Student: How does a binder grip a site that is mostly polar and uncharged? The target is an Rrf2 family transcriptional regulator from Haloarculaceae, possibly just one domain of it, and the binder is a nanobody.

Target sequence: MSSIELTPSQKTILQELINLYRESESAVKGEDIASKVDRNPGTIRNQMQSLKALQLVEGVPGPKGGYKPTATAYDTL

Starting nanobody: DVQLQESGGGLVQAGGSLRLSCAASGSISNFNVLGWWRQAPGKEREFVARISKGGGTLLADSVKGRFTISIDSAENTLALQMNRLKPEDTAVYYCFAVNDNVYWGQGTQVTVSS

Predicted complex (target, then binder):
């Protein structure tokens, strides 16, 4: 099985999602990720669409929702 | 502006094969990853396969051993070879390409009859 090549920005954002998810064990808001990596929330939302397409992130709908990493994400980093 | 266009879908009997192609308006080398998702009627989208710029691949467990993903740099196309097709593979197949953004094709229908 070959690894996936992420951009530096994608790696940073994915790692922070994993860190925040590990701490709370609940879906992570994009704005919380944006704060941690000091990026515009719009940039985070755009990168989450890319990471979802790569099967590294899934969205959790609803007011308690957000993002969570997939099992594949842990194998990628 | 990036545009992706799928082709090669159609009707095939179970056990048969199809080859899907995805043509890009710009150079395929501009993307870090390309791949396929699919959506069957009444179901959520399902990851199928992806291939990275370096050649690494990931296939969903449900298609491993039956599907092969590849890039044809000379033709500037992404391909999905689908063998030993099952009725469960019936879906609209969407190609995608990712750099800092994600781009999607419009989809091509694959129907596998029993």
């Amino acid at each position: 099985m070959s690894s996936i090549e992420l951009t530096p920005s994608q790696k940073t954002i994915l790692q922070e999602l994993i860190n925040l998810y590990r701490e709370s064990e609940s879906a992570v808001k994009g704005e919380d990720i944006a704060s941690k990596v000091d990026r515009n929330p719009g940039t985070i939302r755009n990168q989450m669409q890319s990471l979802k397409a790569l099967q590294l992130v899934e969205g959790v709908p609803g007011p308690k929702g957000g993002y969570k990493p997939t099992a594949t994400a842990y194998d990628t980093l | 502006d990036v545009q992706l266009q799928e082709s090669g879908g159609g009707l095939v009997q179970a056990g048969g094969s199809l080859r899907l192609s995805c043509a890009a308006s710009g150079s395929i080398s501009n993307f870090n990853v390309l791949g396929w998702w699919r959506q069957a009627p009444g179901k959520e989208r399902e990851f199928v396969a992806r291939i990275s710029k370096g050649g690494g691949t990931l296939l969903a467990d449900s298609v491993k051993g039956r599907f092969t993903i590849s890039i044809d740099s000379a033709e500037n196309t992404l391909a999905l070879q689908m063998n030993r097709l099952k009725p469960e593979d019936t879906a609209v197949y969407y190609c995608f390409a990712v750099n800092d953004n994600v781009y999607w094709g419009q989809g091509t229908q694959v129907t596998v009859s029993s």

Tutor: The site combines helical surface with loops, including the target's N-terminus. Its serines, threonines and glutamines need hydrogen-bond partners to replace any water displaced, while I4, A53 and L54 offer a small nonpolar surface. All structures and outcomes here are computed by a model, not measured. Numbering runs sequentially along each chain, without an antibody scheme. Each candidate is compared with the reference, the best design so far.

Student: What does D100E do in the binder's CDR3?

Tutor: It makes the candidate more likely to bind, by the model. D100 hydrogen-bonds through its backbone to the target's Q47. Glutamate keeps that bond and, being one methylene longer, also rests against the target's T7. The added contact may explain the gain, and this candidate becomes the reference.

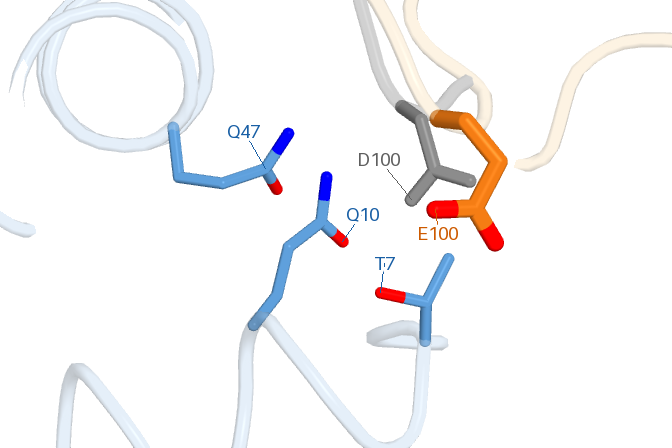
D100E beside the target's T7, Q10 and Q47, with the old side chain gray, the new one orange and target residues blue. Each close-up shows one of several predicted models, with close polar atoms joined by dashes; the text follows the consensus of the predictions, so the two can differ.

Student: And L58N, in CDR2?

Tutor: The model finds this one more likely to bind, so N58 is carried forward. Leucine only grazes the target's Q55 and T72, and asparagine only grazes S2 and Q55. The clearer changes are nearby: the binder's W37 now lies against Q55, and its R50 gives up the target's L54 to hydrogen-bond with Q55. A polar residue at this edge may help its neighbors settle around that glutamine.

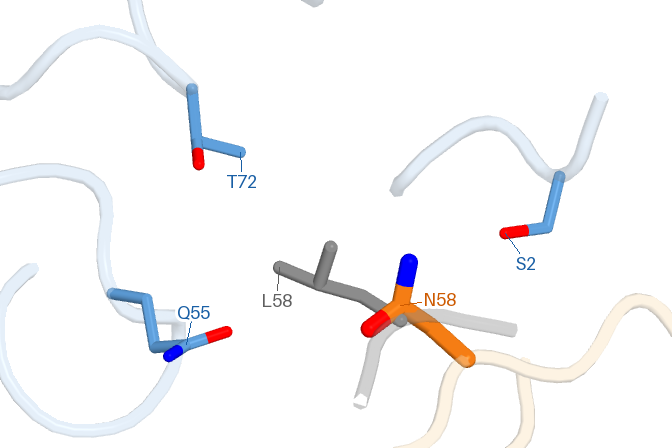
L58N with the target's S2, Q55 and T72.

Student: What about L34F, in CDR1?

Tutor: The predicted likelihood of binding is about the same, and L34 stays. Neither side chain keeps a lasting contact with the target, so the ring has nothing there to grip. The binder's E100 rearranges its hydrogen bonds around the target's Q47 and S50, without evident benefit.

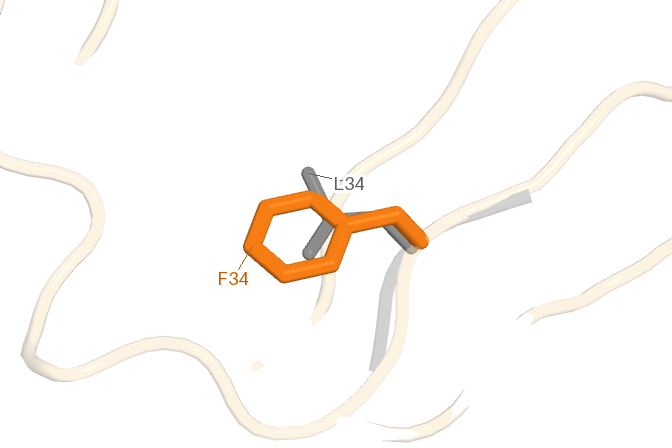
L34F, with no target residue close enough to be drawn.

Student: How does R50Y fare, in CDR2?

Tutor: It is far less likely to bind, by the model, and is set aside. Arginine lies against the target's I4 while hydrogen-bonding to Q55. Tyrosine covers I4 and L54 but lacks that bond, and the binder's W37 loses Q55 too. The binder's N32 also trades packing against the target's E5 for a bond to its backbone. Extra nonpolar contact apparently cannot replace the hold on Q55.

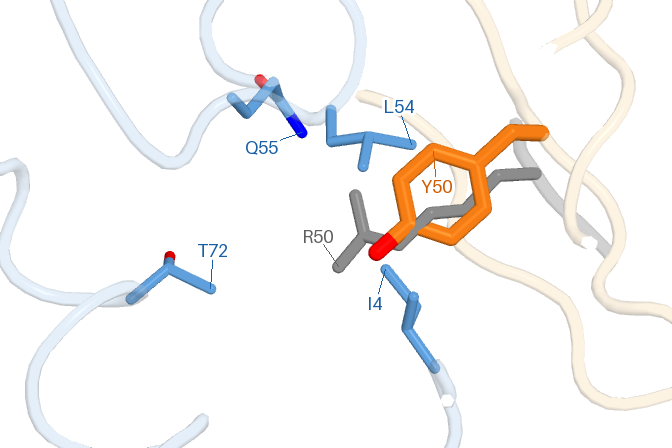
R50Y with the target's I4, L54, Q55 and T72.

Student: What happens with R50I?

Tutor: Again the model makes binding far less likely, so arginine remains. Isoleucine preserves the contact with the target's I4 but has no polar tip for Q55, and the binder's W37 again parts from that glutamine. New hydrogen bonds from the binder's S52 and E100 do not compensate. The position seems to need reach and hydrogen bonding as well as packing.

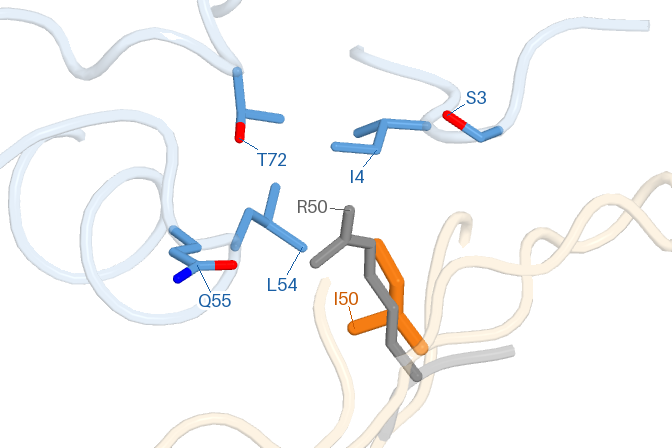
R50I among the target's S3, I4, L54, Q55 and T72.

Student: What does N32D do in CDR1?

Tutor: That candidate is much less likely to bind in the prediction, and it is dropped. The neutral asparagine sits against the target's E5. Aspartate has nearly the same shape but puts a negative charge beside that glutamate, so repulsion is the natural inference.

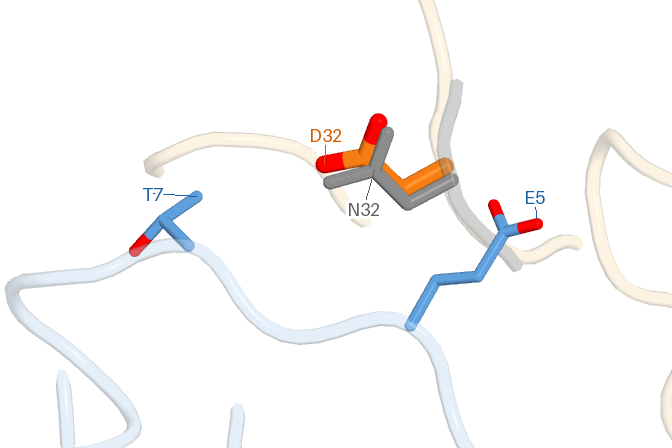
N32D near the target's E5 and T7.

Student: And S52L, in CDR2?

Tutor: The model sees little difference, so the reference keeps serine. Its hydrogen bond to the backbone of the target's S3 gives way to leucine's packing against S2 and S3, while the binder's R50 regains a bond to the backbone of the target's L54. The exchanges appear to balance.

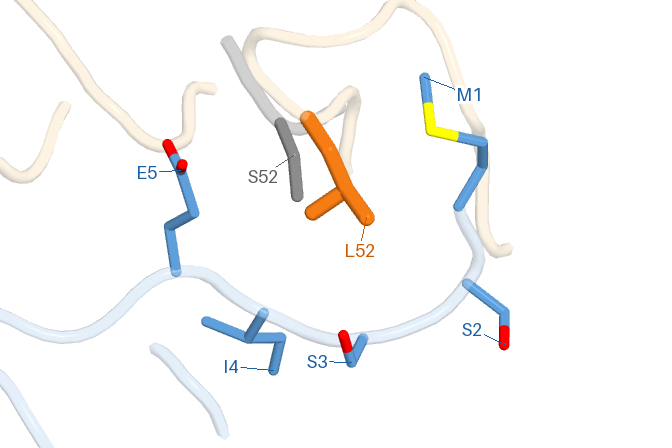
S52L alongside the target's M1, S2, S3, I4 and E5.

Student: How about N101E, in CDR3?

Tutor: It is about as likely to bind as the reference, by the model, and is not adopted. Asparagine here only brushes the target's N46 and S50, and glutamate brushes just S50. A charge probably matters little on such a loosely engaged side chain, which can stay in water.

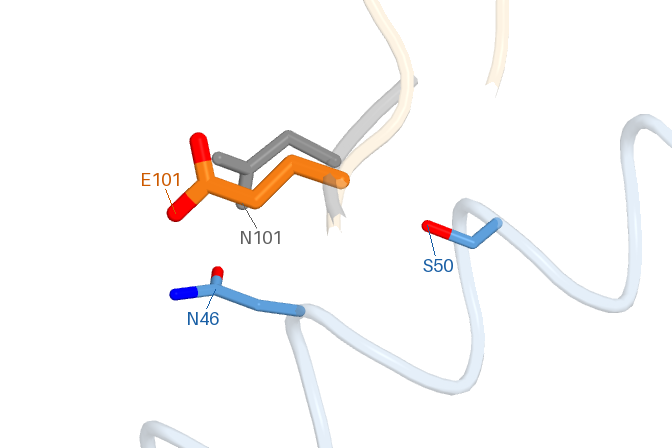
N101E with the target's N46 and S50.

Student: What does E100D give, restoring the original residue in CDR3?

Tutor: Predicted binding is essentially unchanged, and E100 stays. Glutamate touches the target's T7 and bonds through its backbone to Q47. Aspartate now both touches and hydrogen-bonds to T7, with its backbone bonded to the target's S50. With the binder's N58 present, either acid reaches T7, so the earlier gain cannot be read as a general need for a longer side chain.

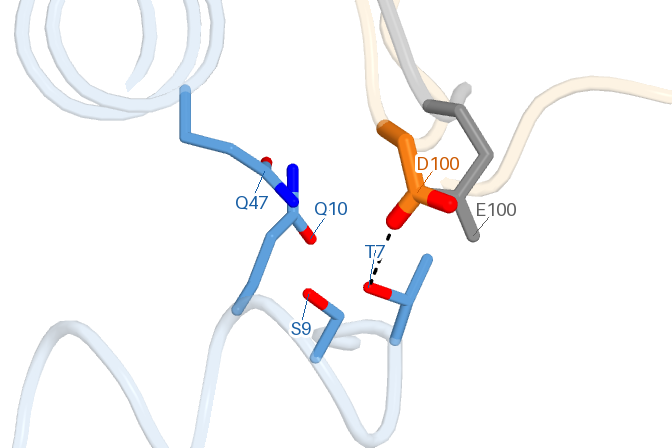
E100D with the target's T7, S9, Q10 and Q47.

Student: What comes of G54A, in CDR2?

Tutor: By the model, this candidate is far more likely to bind, and it becomes the reference. Glycine has no persistent contact with the target, whereas alanine's methyl meets the target's M1. The binder's V33 gains contact with I4, and its R50 both touches and hydrogen-bonds to S3, while its S52 loses the bond to that residue's backbone. Alanine also restricts backbone motion, so it may steady the loop and let several residues engage the target's N-terminus together.

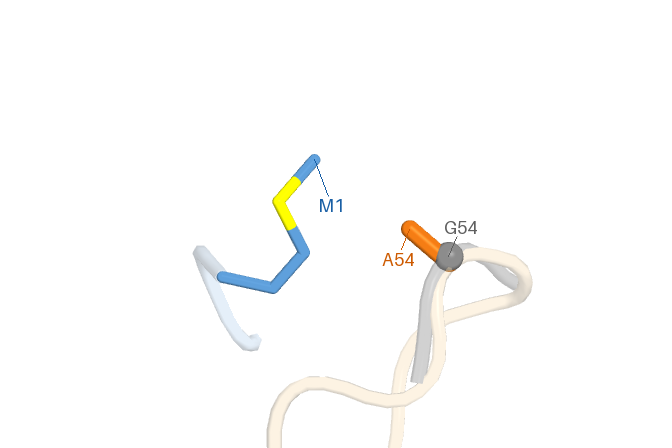
G54A next to the target's M1.

Student: And E100I, in CDR3?

Tutor: Binding becomes far less likely, the model says, so glutamate is retained. In the current reference, E100 lies against the target's T7 and hydrogen-bonds to it. Isoleucine does neither, making only a backbone bond to Q47, and the binder's A54 loses the target's M1. Since both acids can accept a hydrogen bond from threonine, that ability is plausibly what the position needs.

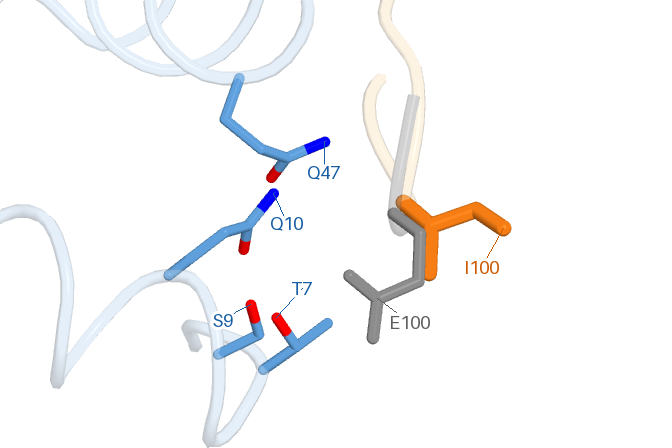
E100I with the target's T7, S9, Q10 and Q47.

Student: How does R50K compare, in CDR2?

Tutor: It is much less likely to bind, according to the model, and is not kept. Arginine now bridges the target's S3 and Q55 with hydrogen bonds while lying along S3 and I4. Lysine instead forms a salt bridge with E5 and bonds to the backbone of L54. The binder's V33 loses I4, and its S52 loses S2 and S3. Positive charge alone seems insufficient: arginine's broad guanidinium group can span partners in a way that lysine's compact tip does not reproduce.

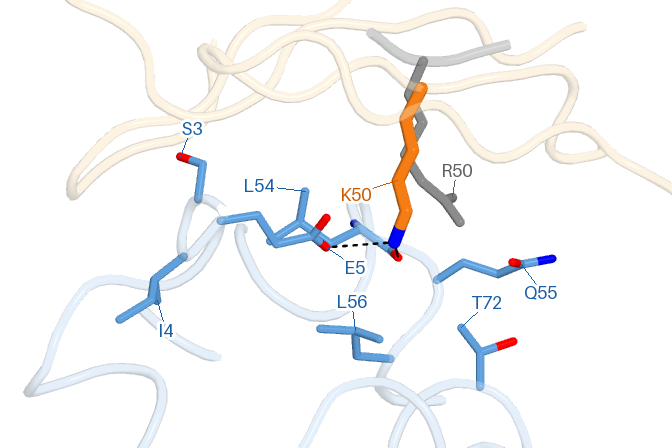
R50K among the target's S3, I4, E5, L54 and Q55.

Student: What about N58Y, in CDR2?

Tutor: The model rates it far less likely to bind, and N58 stays. Asparagine skims the target's S3 and Q55, and tyrosine skims only Q55. The larger losses are indirect, as the binder's R50 leaves S3 and its V33 leaves I4. The bulky ring may disturb how the N-terminus sits, though its own faint contact does not show how.

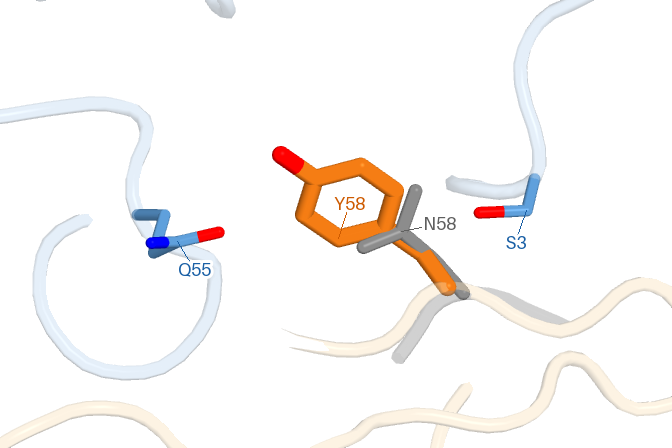
N58Y with the target's S3 and Q55.

Student: What does R50T do in that loop?

Tutor: This candidate is far less likely to bind, by the model, so the reference stands. Threonine keeps none of arginine's contacts with the target's S3, I4 and Q55. The binder's W37, S52 and A54 also lose their packing against Q55, S3 and M1, respectively. Threonine can hydrogen-bond, but it is presumably too short to do so here.

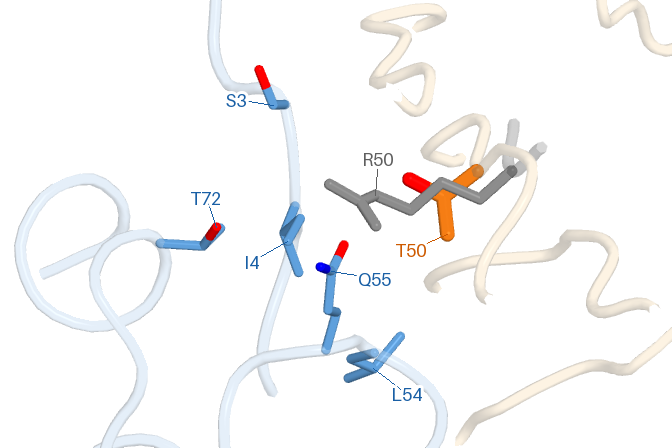
R50T with the target's S3, I4, L54, Q55 and T72.

Student: And G56V, also in CDR2?

Tutor: The prediction makes it much less likely to bind, and glycine remains. G56 passes lightly by the target's M1, S2 and S3. Valine presses against M1, but the binder's A54 loses that same residue, its S52 loses a bond to the backbone of S2, and its R50 no longer lies against S3. The branched side chain may crowd the N-terminus, or the loop may need glycine's backbone freedom.

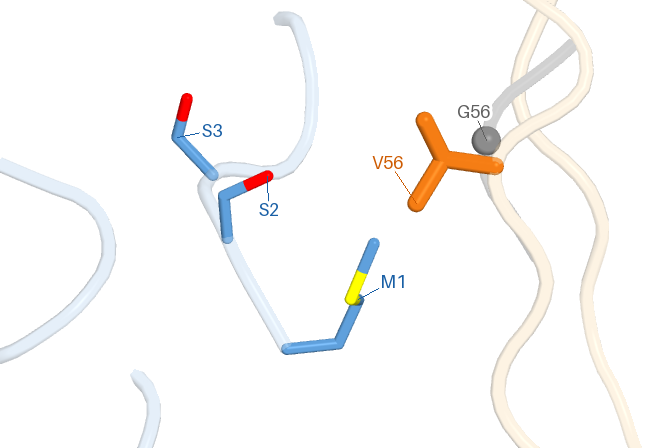
G56V beside the target's M1, S2 and S3.

Student: How does F96S fare, at the base of CDR3?

Tutor: It is far less likely to bind in the model, and is discarded. Phenylalanine covers the target's A53, which serine fails to engage. The binder's W37 loses its bond to the backbone of A53, and its V33 and R50 lose contacts with the target's I4 and S3. The binder's V102 moves against A53 and its E100 gains hydrogen bonds, but these do not make up the loss. The ring probably supports the surrounding interface as well as burying a methyl group.

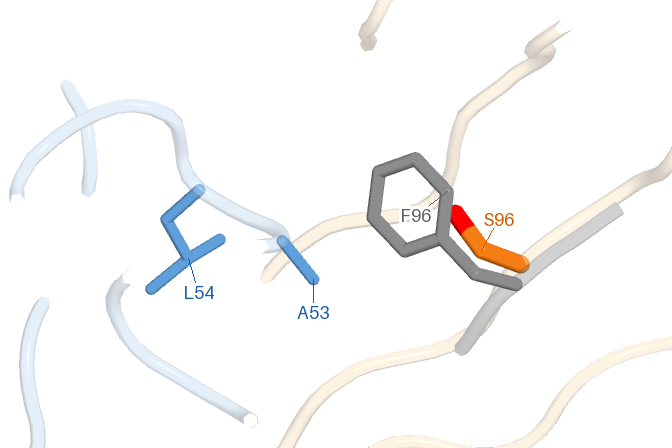
F96S with the target's A53 and L54.

Student: What happens with N101H, in CDR3?

Tutor: The modelled chance of binding hardly moves, so asparagine stays. Both side chains make only glancing contact with the target's S50. As with glutamate, the result suggests a tolerant position on the rim.

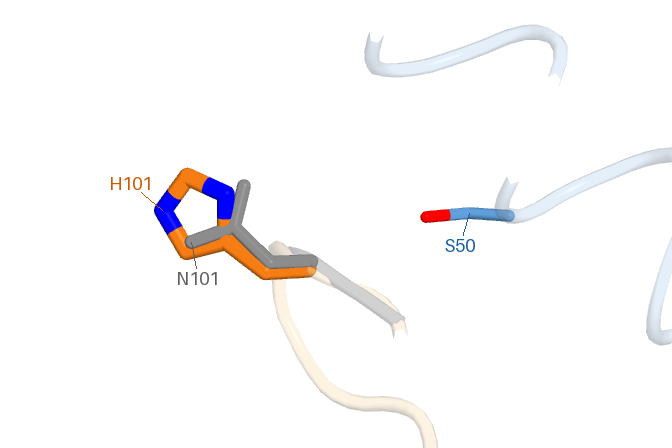
N101H near the target's S50.

Student: And N58H, in CDR2?

Tutor: The model judges it about equally likely to bind, and the reference is unchanged. Histidine skims the target's S3 and Q55 just as asparagine does, and the binder's R50 adds a bond to the backbone of the target's L54. A ring is therefore acceptable here. Tyrosine's greater size and the less polar character of both tyrosine and leucine may explain their poorer predictions.

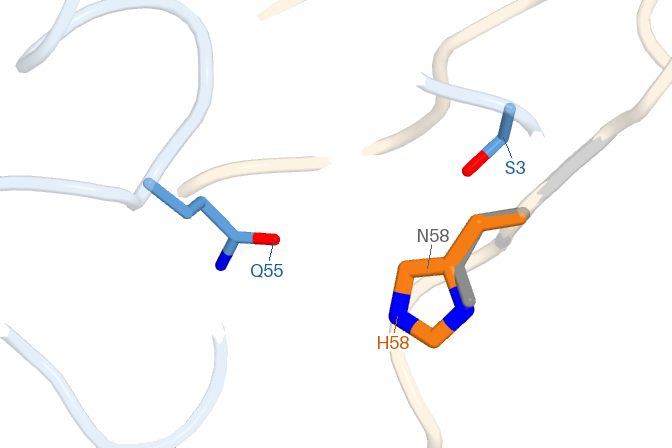
N58H with the target's S3 and Q55.

Student: Which design comes out best overall?

Tutor: The one carrying G54A, L58N and D100E. By the model, it is far more likely to bind than the starting nanobody, and its interface is predicted with confidence.

Final nanobody: DVQLQESGGGLVQAGGSLRLSCAASGSISNFNVLGWWRQAPGKEREFVARISKAGGTNLADSVKGRFTISIDSAENTLALQMNRLKPEDTAVYYCFAVNENVYWGQGTQVTVSS

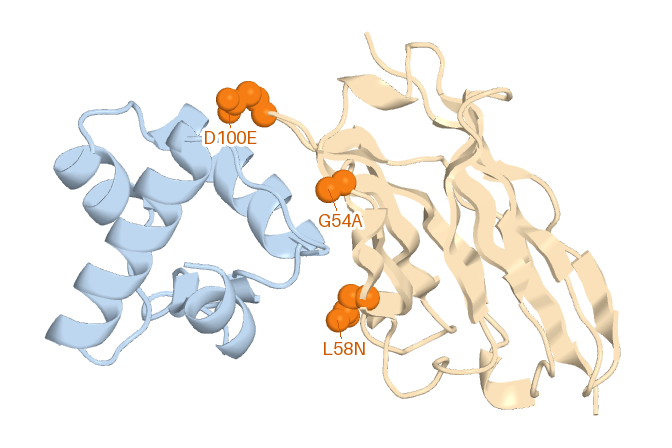
The whole final complex, with the target pale blue, the binder pale orange and the side chains that differ from the start as orange spheres.

Student: So what does this target want from a binder?

Tutor: The predictions favor a hold on both its N-terminus and the patch around A53, L54 and Q55. The binder's R50 links these regions, apparently needing both its length and its guanidinium group. The binder's F96, W37 and W104 surround the target's A53, its V33 and V98 cover L54, and its F47 meets Q55, although only F96 among these is tested by an edit.

Elsewhere on the binder, the predictions favor alanine at 54 against the target's M1, glycine at 56, a modest polar residue at 58, a neutral amide at 32 and an acid at 100 facing the target's T7. Positions 34, 52 and 101 tolerate the edits tried. They argue against replacing R50, shrinking F96 to serine, putting valine at 56, tyrosine at 58 or isoleucine at 100, and placing a negative charge at 32 beside the target's E5.